# Designing a minibinder against Dialister tRNA-specific adenosine deaminase

Target, the tRNA-specific adenosine deaminase from Dialister: MTDTEYMQIALDEAQKAYHEGEIPIGAVLVYKDIILAADHNRCEATFDPTSHAEVNVIRAASHFLSKWRLTDTRLYVTIEPCPMCAGAIMNARIPHLIYGAANPLYGGIDSCFHIGEGMANHTLDITSGILKEKCQTLMDDFFIHRRK

Starting minibinder, 71 residues: DERRRARARRDRDGESRAELLAEILKAAPPQAERTKSPGRRRAYKSFAEIQLKVYPFDPELRELAEKILRA

Modelled complex:
């Protein structure tokens, strides 16, 4: 399965979030080319400000593997992680982050911060722009149309 | 970047997906019920549902996923 195919699955999760009235961000966590977890933002449904797509798949994969260091994984997320999620990715020792569209207001990787650069104990390999236009359009549509 | 991704995918050409899934399930404890962890039960269920959705025509993945869902 290609990066584009994995990102499409993350985007399908983001579309579920859209229809649930959540910010439409989806994520997929892959271990040795096997999808361990796919999920989306659930902050509204769970009353949890940390229930971001990235945190949800990190928790699910950690529970599945019975460990908290997720070496040998790739994380696909439709939108550039915020600083909280960037920190979670680094703490989980995830070596590969792939994201779709930038997050210019809150992005923790390249937009507002550079989390993952100069960190002592972990190197993060970053790929951006995978399905960028589709990922951005879904976000733009959500804020324009308002779920109400 | 494409060459690194192509190398990672090369391993799949020499090994079936069901063999990879069996290896992963063997490394994970074989039943969340031993720990009574709701989080692990949800993770296993979600994993199984993902395999059925993403690989609907792979009989080995279907069988593994169905075993997990029955457990």
């Amino acid at each position: 399965m290609t990066d584009t195919e994995y990102m499409q699955i993350a985007l399908d999760e983001a579309q579920k979030a859209y229809h649930e009235g959540e910010i439409p961000i989806g994520a997929v966590l892959v271990y040795k080319d096997i999808i361990l977890a796919a999920d989306h933002n659930r902050c509204e449904a769970t009353f949890d400000p940390t229930s971001h797509a990235e945190v949800n798949v990190i928790r699910a994969a950690s529970h599945f593997l019975s460990k908290w260091r997720l070496t040998d994984t790739r994380l696909y997320v439709t939108i550039e992680p915020c600083p909280m999620c960037a920190g979670a990715i680094m703490n989980a020792r995830i070596p590969h982050l792939i994201y779709g569209a930038a997050n210019p207001l809150y992005g923790g990787i390249d937009s507002c911060f550079h989390i993952g650069e100069g960190m002592a104990n972990h190197t993060l390999d970053i790929t951006s722009g995978i399905l960028k236009e589709k990922c951005q359009t879904l976000m733009d549509d959500f804020f324009i149309h308002r779920r109400k | 970047d494409e060459r690194r991704r192509a190398r990672a995918r090369r391993d799949r050409d020499g090994e079936s997906r069901a063999e990879l899934l069996a290896e992963i399930l063997k490394a994970a404890p074989p039943q969340a019920e031993r720990t009574k962890s709701p989080g692990r039960r949800r993770a296993y269920k979600s994993f199984a549902e993902i395999q059925l959705k993403v690989y609907p025509f792979d009989p080995e993945l279907r069988e593994l996923a169905e075993k997990i869902l029955r457990a």

The site centred on a target strand carrying I34, I35 and L36 and a neighbouring helix carrying H63 and F64. Binder helix 4 lay across this largely hydrophobic surface through A43, Y44, F47, I50 and V54, with its Q51 hydrogen-bonded to the strand's backbone. Binder helix 2 added L20, L21 and I24.

No experiment stands behind the structures or binding outcomes described here; all are predictions. A script chose the substitutions, and each candidate was built on and compared with the parent, meaning the best design up to that point.

## 1. R40->K

Binder R40, in helix 4, rested against target H63 and hydrogen-bonded to both the H63 backbone and target S66. With R40->K in place, predicted binding was about the same as for the parent, and the substitution was not kept.

Lysine preserved the H63 packing and the S66 bond but lost the bond to the backbone. That bond therefore seemed to contribute little.

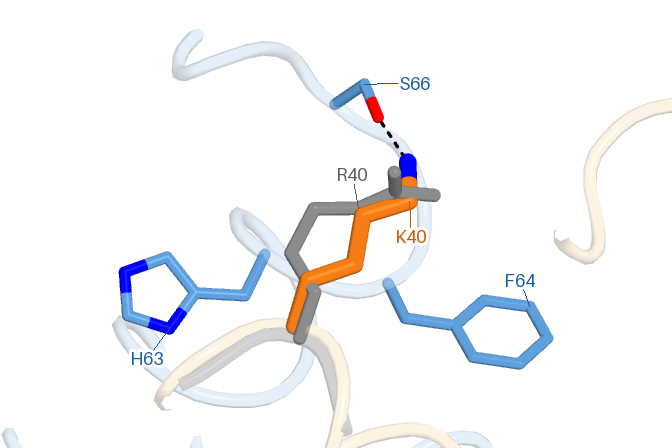
R40->K beside target H63, F64 and S66, with the old side chain in gray, the new one in orange and target residues in blue. Throughout, dashed lines are the polar contacts of just the one model drawn; only those that persist from model to model count as bonds in the text.

## 2. A8->E and R40->L

This candidate changed binder A8, which had no stable target contact from helix 1, along with R40, the partner of target H63 and S66. On a quick computational pass, the pair seemed to help binding, and the candidate became the parent.

E8 found no partner, while L40 kept only the packing on H63. The binder shifted, bringing its R17 against target I34 and its R42 against the target's own R42, despite their like charges. The salt bridge from binder R9 to target D3 was among the contacts lost. Leucine may suit the H63 ring as a compact, nonpolar cover, but neither substitution was tested alone, so neither can take the credit.

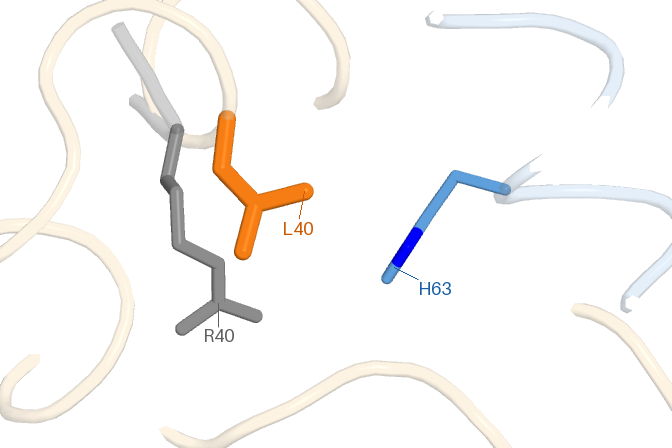
R40->L beside target H63, with the old binder laid onto the new pose.

## 3. E66->D

Binder E66 sat in helix 5 and made no lasting contact with the target. Checked in silico, E66->D looked like a downgrade, and the parent stayed.

D66 did not engage the target either, yet the pose moved. Binder L20 regained target I34, while binder Y55 lost its packing on target M1 and its hydrogen bond to the I35 backbone. Aspartate favours helices less than glutamate does and may have unsettled the fold, but no direct contact explained the result.

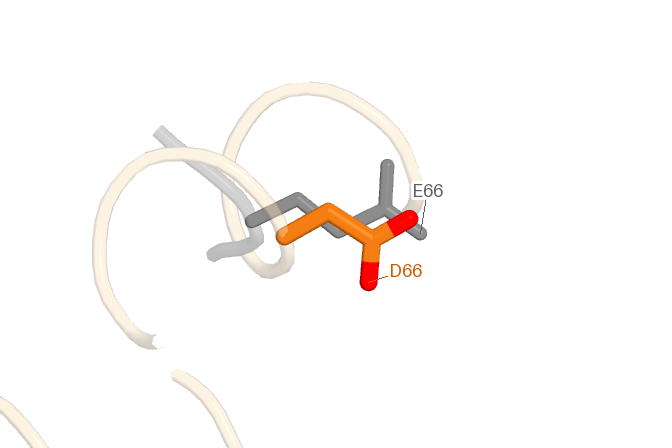
E66->D, with no target residue close enough to be drawn.

## 4. Q51->N

Binder Q51 reached from helix 4 to hydrogen-bond with the backbone of target I35. For Q51->N, the predicted binding verdict was unfavourable, so glutamine was retained.

Asparagine still made the bond, but in a shifted pose where binder V54 left target I9 and binder Y55 let go of target M1 and the I35 backbone. New packing between binder F47 and I35 did not make up for this. With an amide one carbon shorter in reach, the helix probably had to move to keep the bond, at its neighbours' expense.

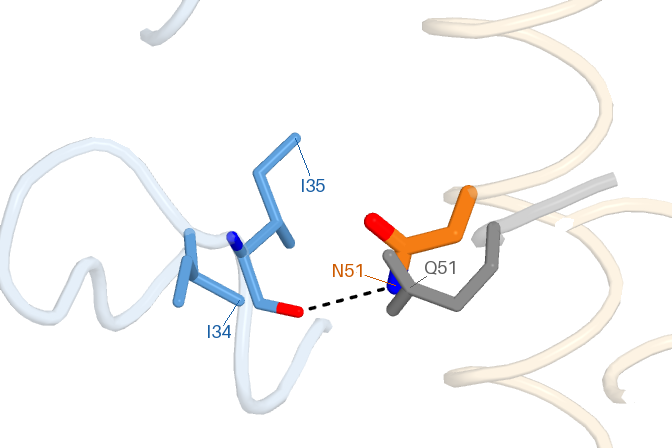
Q51->N beside target I34 and I35.

## 5. I24->M

Binder I24, in helix 2, leaned on target F64. The modelled grip of the I24->M variant neither tightened nor loosened, and the parent was unchanged.

The longer methionine reached target L36 as well as F64, and binder L20 and L21 settled onto target I34. Meanwhile, binder V54 came away from target I9 and I35, and Y55 from target M1. Gains along helix 2 may have been cancelled by losses around the end of helix 4.

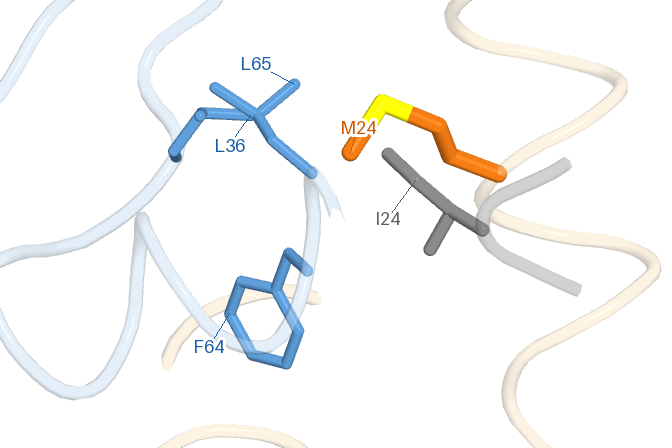
I24->M beside target L36, F64 and L65.

## 6. L40->M

The parent's L40 lay against target H63. According to the prediction, L40->M probably impaired binding, and leucine stayed.

Methionine also touched H63, and helix 2 picked up contacts with target Y31 and I34. However, binder V54 lost target I9, and binder Y55 lost both target M1 and its bond to the I35 backbone. Being nonpolar was apparently not enough here; the branched, less flexible leucine may have held helix 4 in a better position.

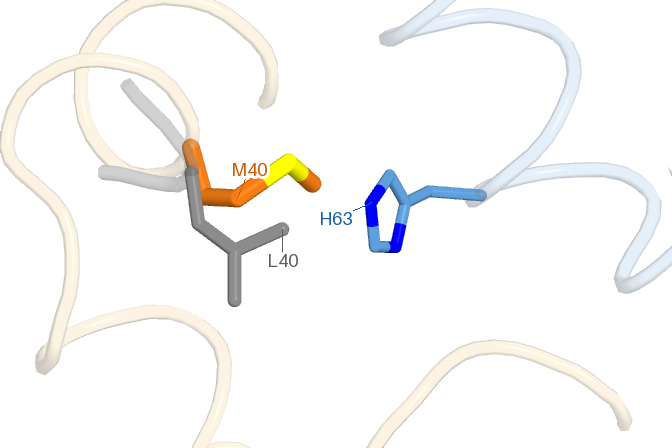
L40->M beside target H63.

## 7. I50->A

Binder I50, in helix 4, nestled against I35 and A38 of the target strand. With I50->A in place, predicted binding was far weaker than for the parent, and the candidate was dropped.

The binder could no longer be placed reliably on the target, so no new contacts could be assigned. Trimming isoleucine to a methyl group probably left a gap in the hydrophobic centre of the interface.

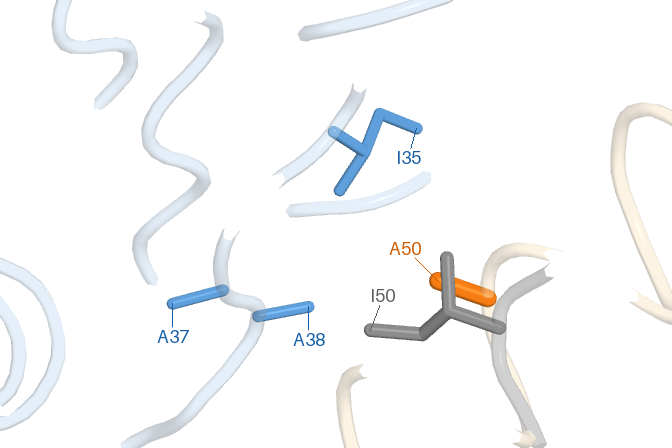
I50->A beside target I35, A37 and A38.

## 8. E15->W

Binder E15, in the loop between helices 1 and 2, only grazed target Y31 and K32. A quick modelling pass suggested that E15->W helped binding, and it was carried forward.

W15 packed against target Y31 and L65 and made backbone hydrogen bonds with Y31 and K32. The broad indole ring probably covered a nonpolar patch that suited glutamate poorly, steadying the loop enough for those bonds to form. Binder Y55 lost its contact with target M1, which suggested that this contact was dispensable.

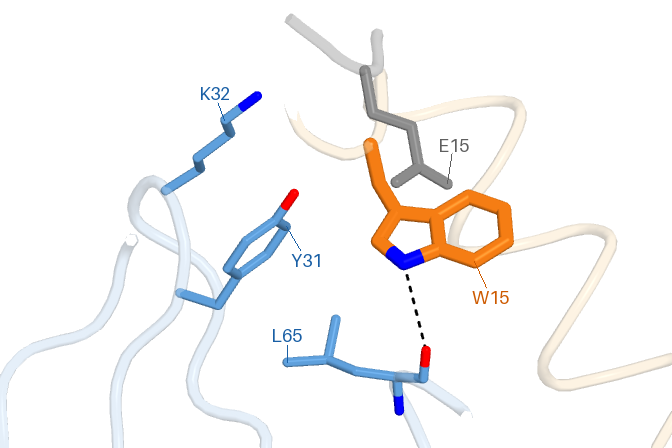
E15->W beside target Y31, K32 and L65.

## 9. R17->V

Binder R17, in helix 2, made only glancing contact with target I34. When checked in silico, R17->V looked like a step down for binding and was not adopted.

Valine packed more fully on I34, but binder Y55 lost its hydrogen bond to the target I35 backbone. A beta-branched residue fits a helix less comfortably than arginine, and that cost may have outweighed the added hydrophobic contact.

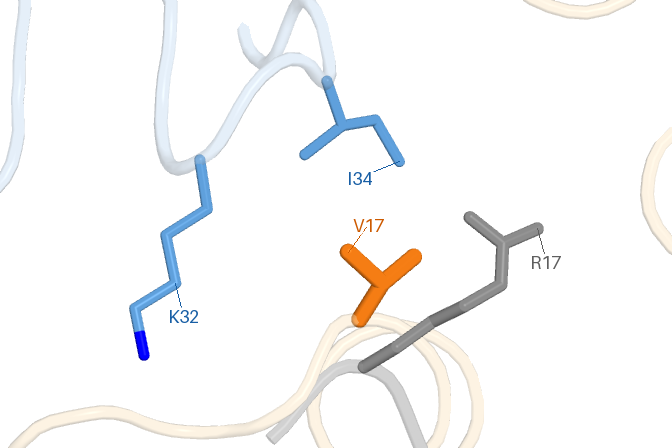
R17->V beside target K32 and I34.

## 10. R10->W

Binder R10, in helix 1, had no persistent partner on the target. The computed verdict on R10->W was favourable, making this candidate the new parent.

W10 settled among target Y31, L65, K67 and T71, hydrogen-bonding to both the backbone and side chain of T71. Binder W15 traded its packing on Y31 for K67, which binder R7 also reached, while binder I24 lost target F64. Tryptophan probably suited this partly polar patch because it combines a large packing surface with a ring NH that can donate a hydrogen bond.

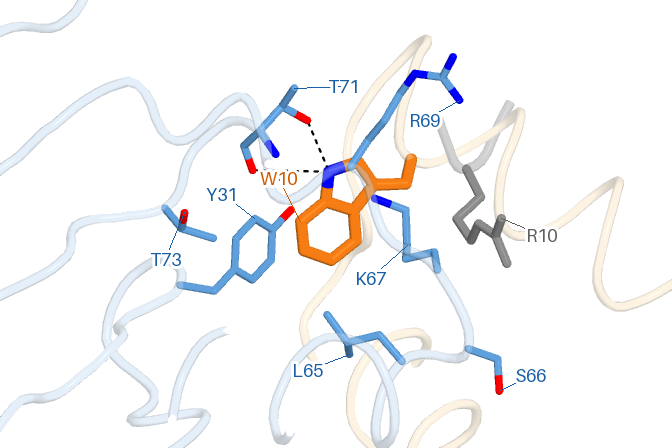
R10->W among target residues including Y31, L65, K67 and T71.

## 11. W10->F and K53->S

Binder W10 occupied the patch around target Y31 and T71, whereas K53, in helix 4, had no regular target contact. Together, W10->F and K53->S probably impaired binding in the model, and neither was kept.

Neither F10 nor S53 held on to the target. Phenylalanine is smaller than tryptophan and has no side-chain hydrogen-bond donor, so vacating the patch was a plausible cause. An effect of K53->S could not be separated out.

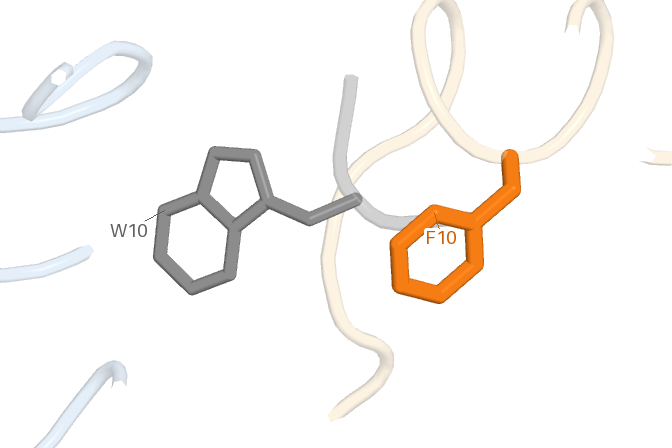
W10->F, with the old binder laid onto the new pose and no target residue near enough to be drawn.

## 12. G39->F

Binder G39, in helix 4, had no side chain and no consistent contact with the target. The predicted grip of the G39->F variant tightened, and it became the parent.

F39 lay against R59 and A60 on the target helix, and binder I24 recovered target F64. The ring probably extended the buried surface over the alanine methyl group and the nonpolar stem of the arginine. Replacing glycine may also have stiffened helix 4.

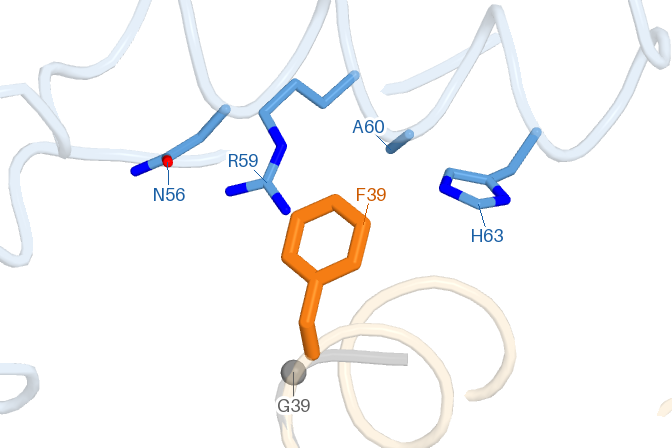
G39->F beside target N56, R59, A60 and H63.

## 13. K53->R

Binder K53 still had no stable target contact from its place in helix 4. With K53->R in place, computed binding was weaker than for the parent, so lysine remained.

R53 brought its positive charge close to target K16, and repulsion was a likely contributor. Farther away, binder W15 lost target K67 and binder I24 lost target L65.

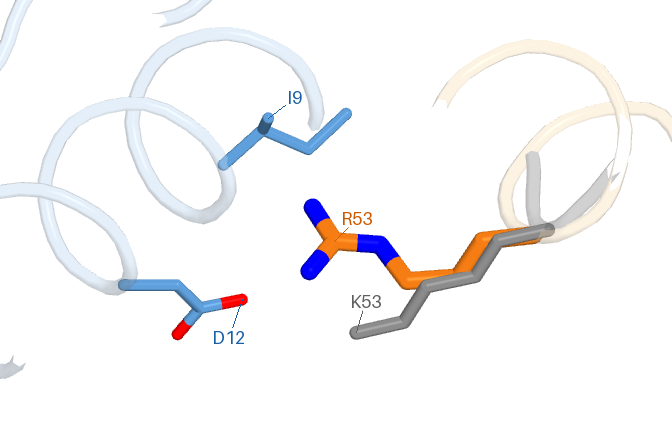
K53->R beside target I9 and D12.

## 14. R3->M

Binder R3, early in helix 1, did not engage the target in any lasting way. On a quick pass through the prediction, R3->M seemed to hurt binding badly, and it was discarded.

M3 found no partner either, but binder W10 lost its hydrogen bonds to target T71, and W15 slipped off target K67. The substitution may have altered how helix 1 presented W10, although no contact at position 3 accounted for so large a drop.

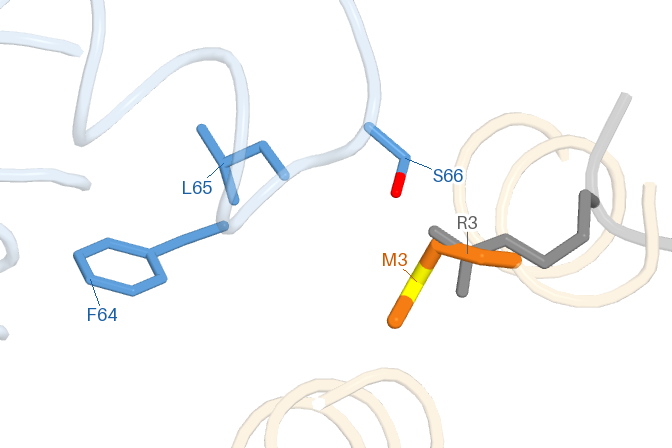
R3->M with target F64, L65 and S66.

## 15. R17->V

This substitution came up again, now in a parent carrying W10 and F39, where binder R17 still just brushed target I34. Checked in silico, R17->V looked like a major downgrade and was left out.

Valine again packed on I34, but this time the pose shifted, and binder W10 lost target K67 and its bonds to T71. New contacts, including binder L21 with I34 and F39 with target H63, did not compensate. The penalty may have exceeded that in candidate 9 because this parent depended on precise placement of W10.

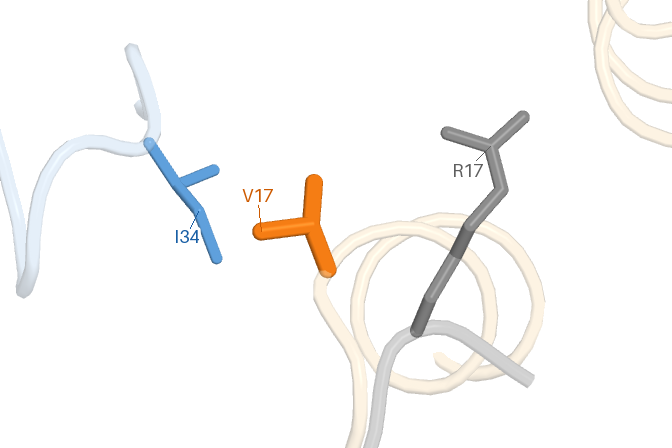
R17->V beside target I34, with the old binder laid onto the new pose.

## 16. K26->R

Binder K26, in helix 2, lacked any sustained contact with the target. For K26->R, the modelled binding verdict was strongly unfavourable, and the parent stood.

R26 kept the positive charge and likewise had no target partner. The binder nevertheless moved, and its W10 lost target Y31, K67 and the bond to the T71 backbone. That disturbance may explain the drop, but why such a mild substitution caused it was unclear.

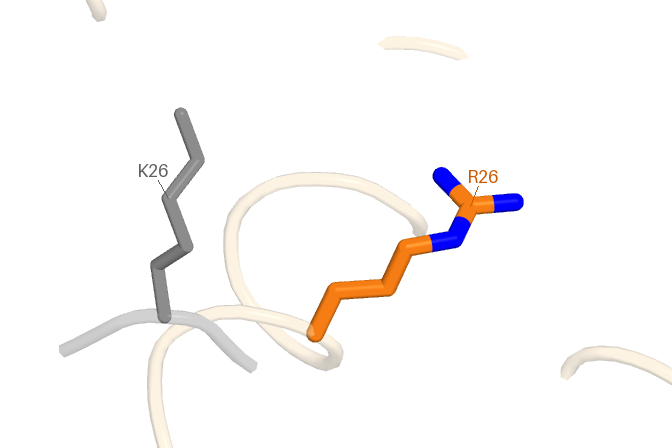
K26->R, with the old binder laid onto the new pose and no target residue within drawing distance.

## 17. D1->S and R3->M

Neither D1, at the binder's N-terminus, nor R3, in helix 1, touched the target steadily. By prediction, D1->S with R3->M probably impaired binding severely, and the pair was not kept.

S1 stayed free, and M3 merely skimmed target F64 and S66. In the shifted pose, binder W10 left target Y31, L65 and K67 for K32. R3->M had already caused a large predicted loss alone, so it was the likelier cause, and D1->S did not rescue it.

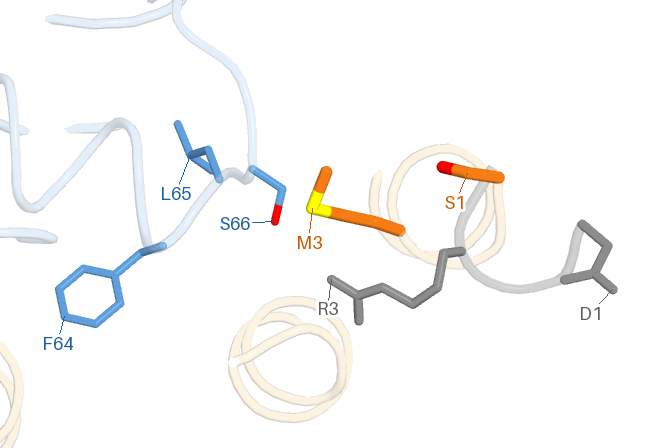
R3->M and D1->S with target F64, L65 and S66, the old binder laid onto the new pose.

## The resulting design

Candidate 12 was the best design overall: DERRRARERWDRDGWSRAELLAEILKAAPPQAERTKSPFLRRAYKSFAEIQLKVYPFDPELRELAEKILRA

It carried A8->E, R10->W, E15->W, G39->F and R40->L. It was predicted to bind far better than the starting design, and its interface was modelled with confidence.

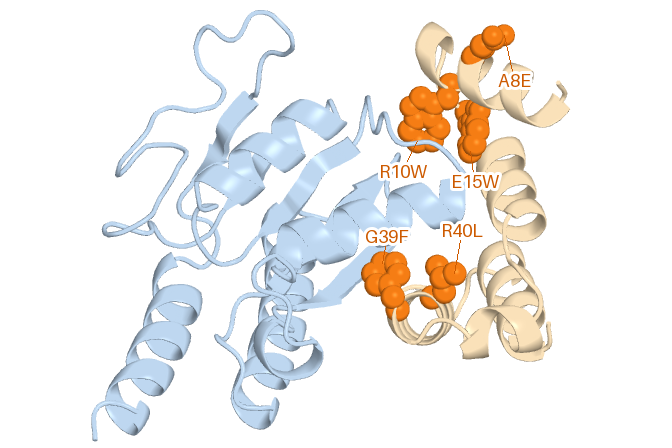
The whole final complex, with the target in pale blue, the binder in pale orange and side chains that differ from the start as orange spheres.

## What this target wants from a binder

The predictions favoured a hydrophobic core over the target strand and F64, supplied by binder L20, I24, A43, Y44, F47, I50 and V54. Bulk at position 50 appeared especially important. Beside that core, they favoured hydrogen bonds to the target I35 backbone from binder Y55 and from Q51, where glutamine did better than the shorter asparagine.

The clearest predicted gains came from large aromatic residues at the rim: tryptophans at binder positions 10 and 15 over the patch formed by target Y31, L65, K67 and T71, and phenylalanine at position 39 over target R59 and A60. At binder position 40, facing target H63, leucine was preferred to methionine.

The predictions argued against shrinking binder I50 or Q51, placing valine at position 17, or putting arginine at position 53 near target K16. Positions without direct contacts were not automatically safe, as binder R3, K26 and E66 showed. Every large predicted loss after W10 arrived coincided with disruption of its contacts, so the favoured design keeps that tryptophan seated and hydrogen-bonded to target T71.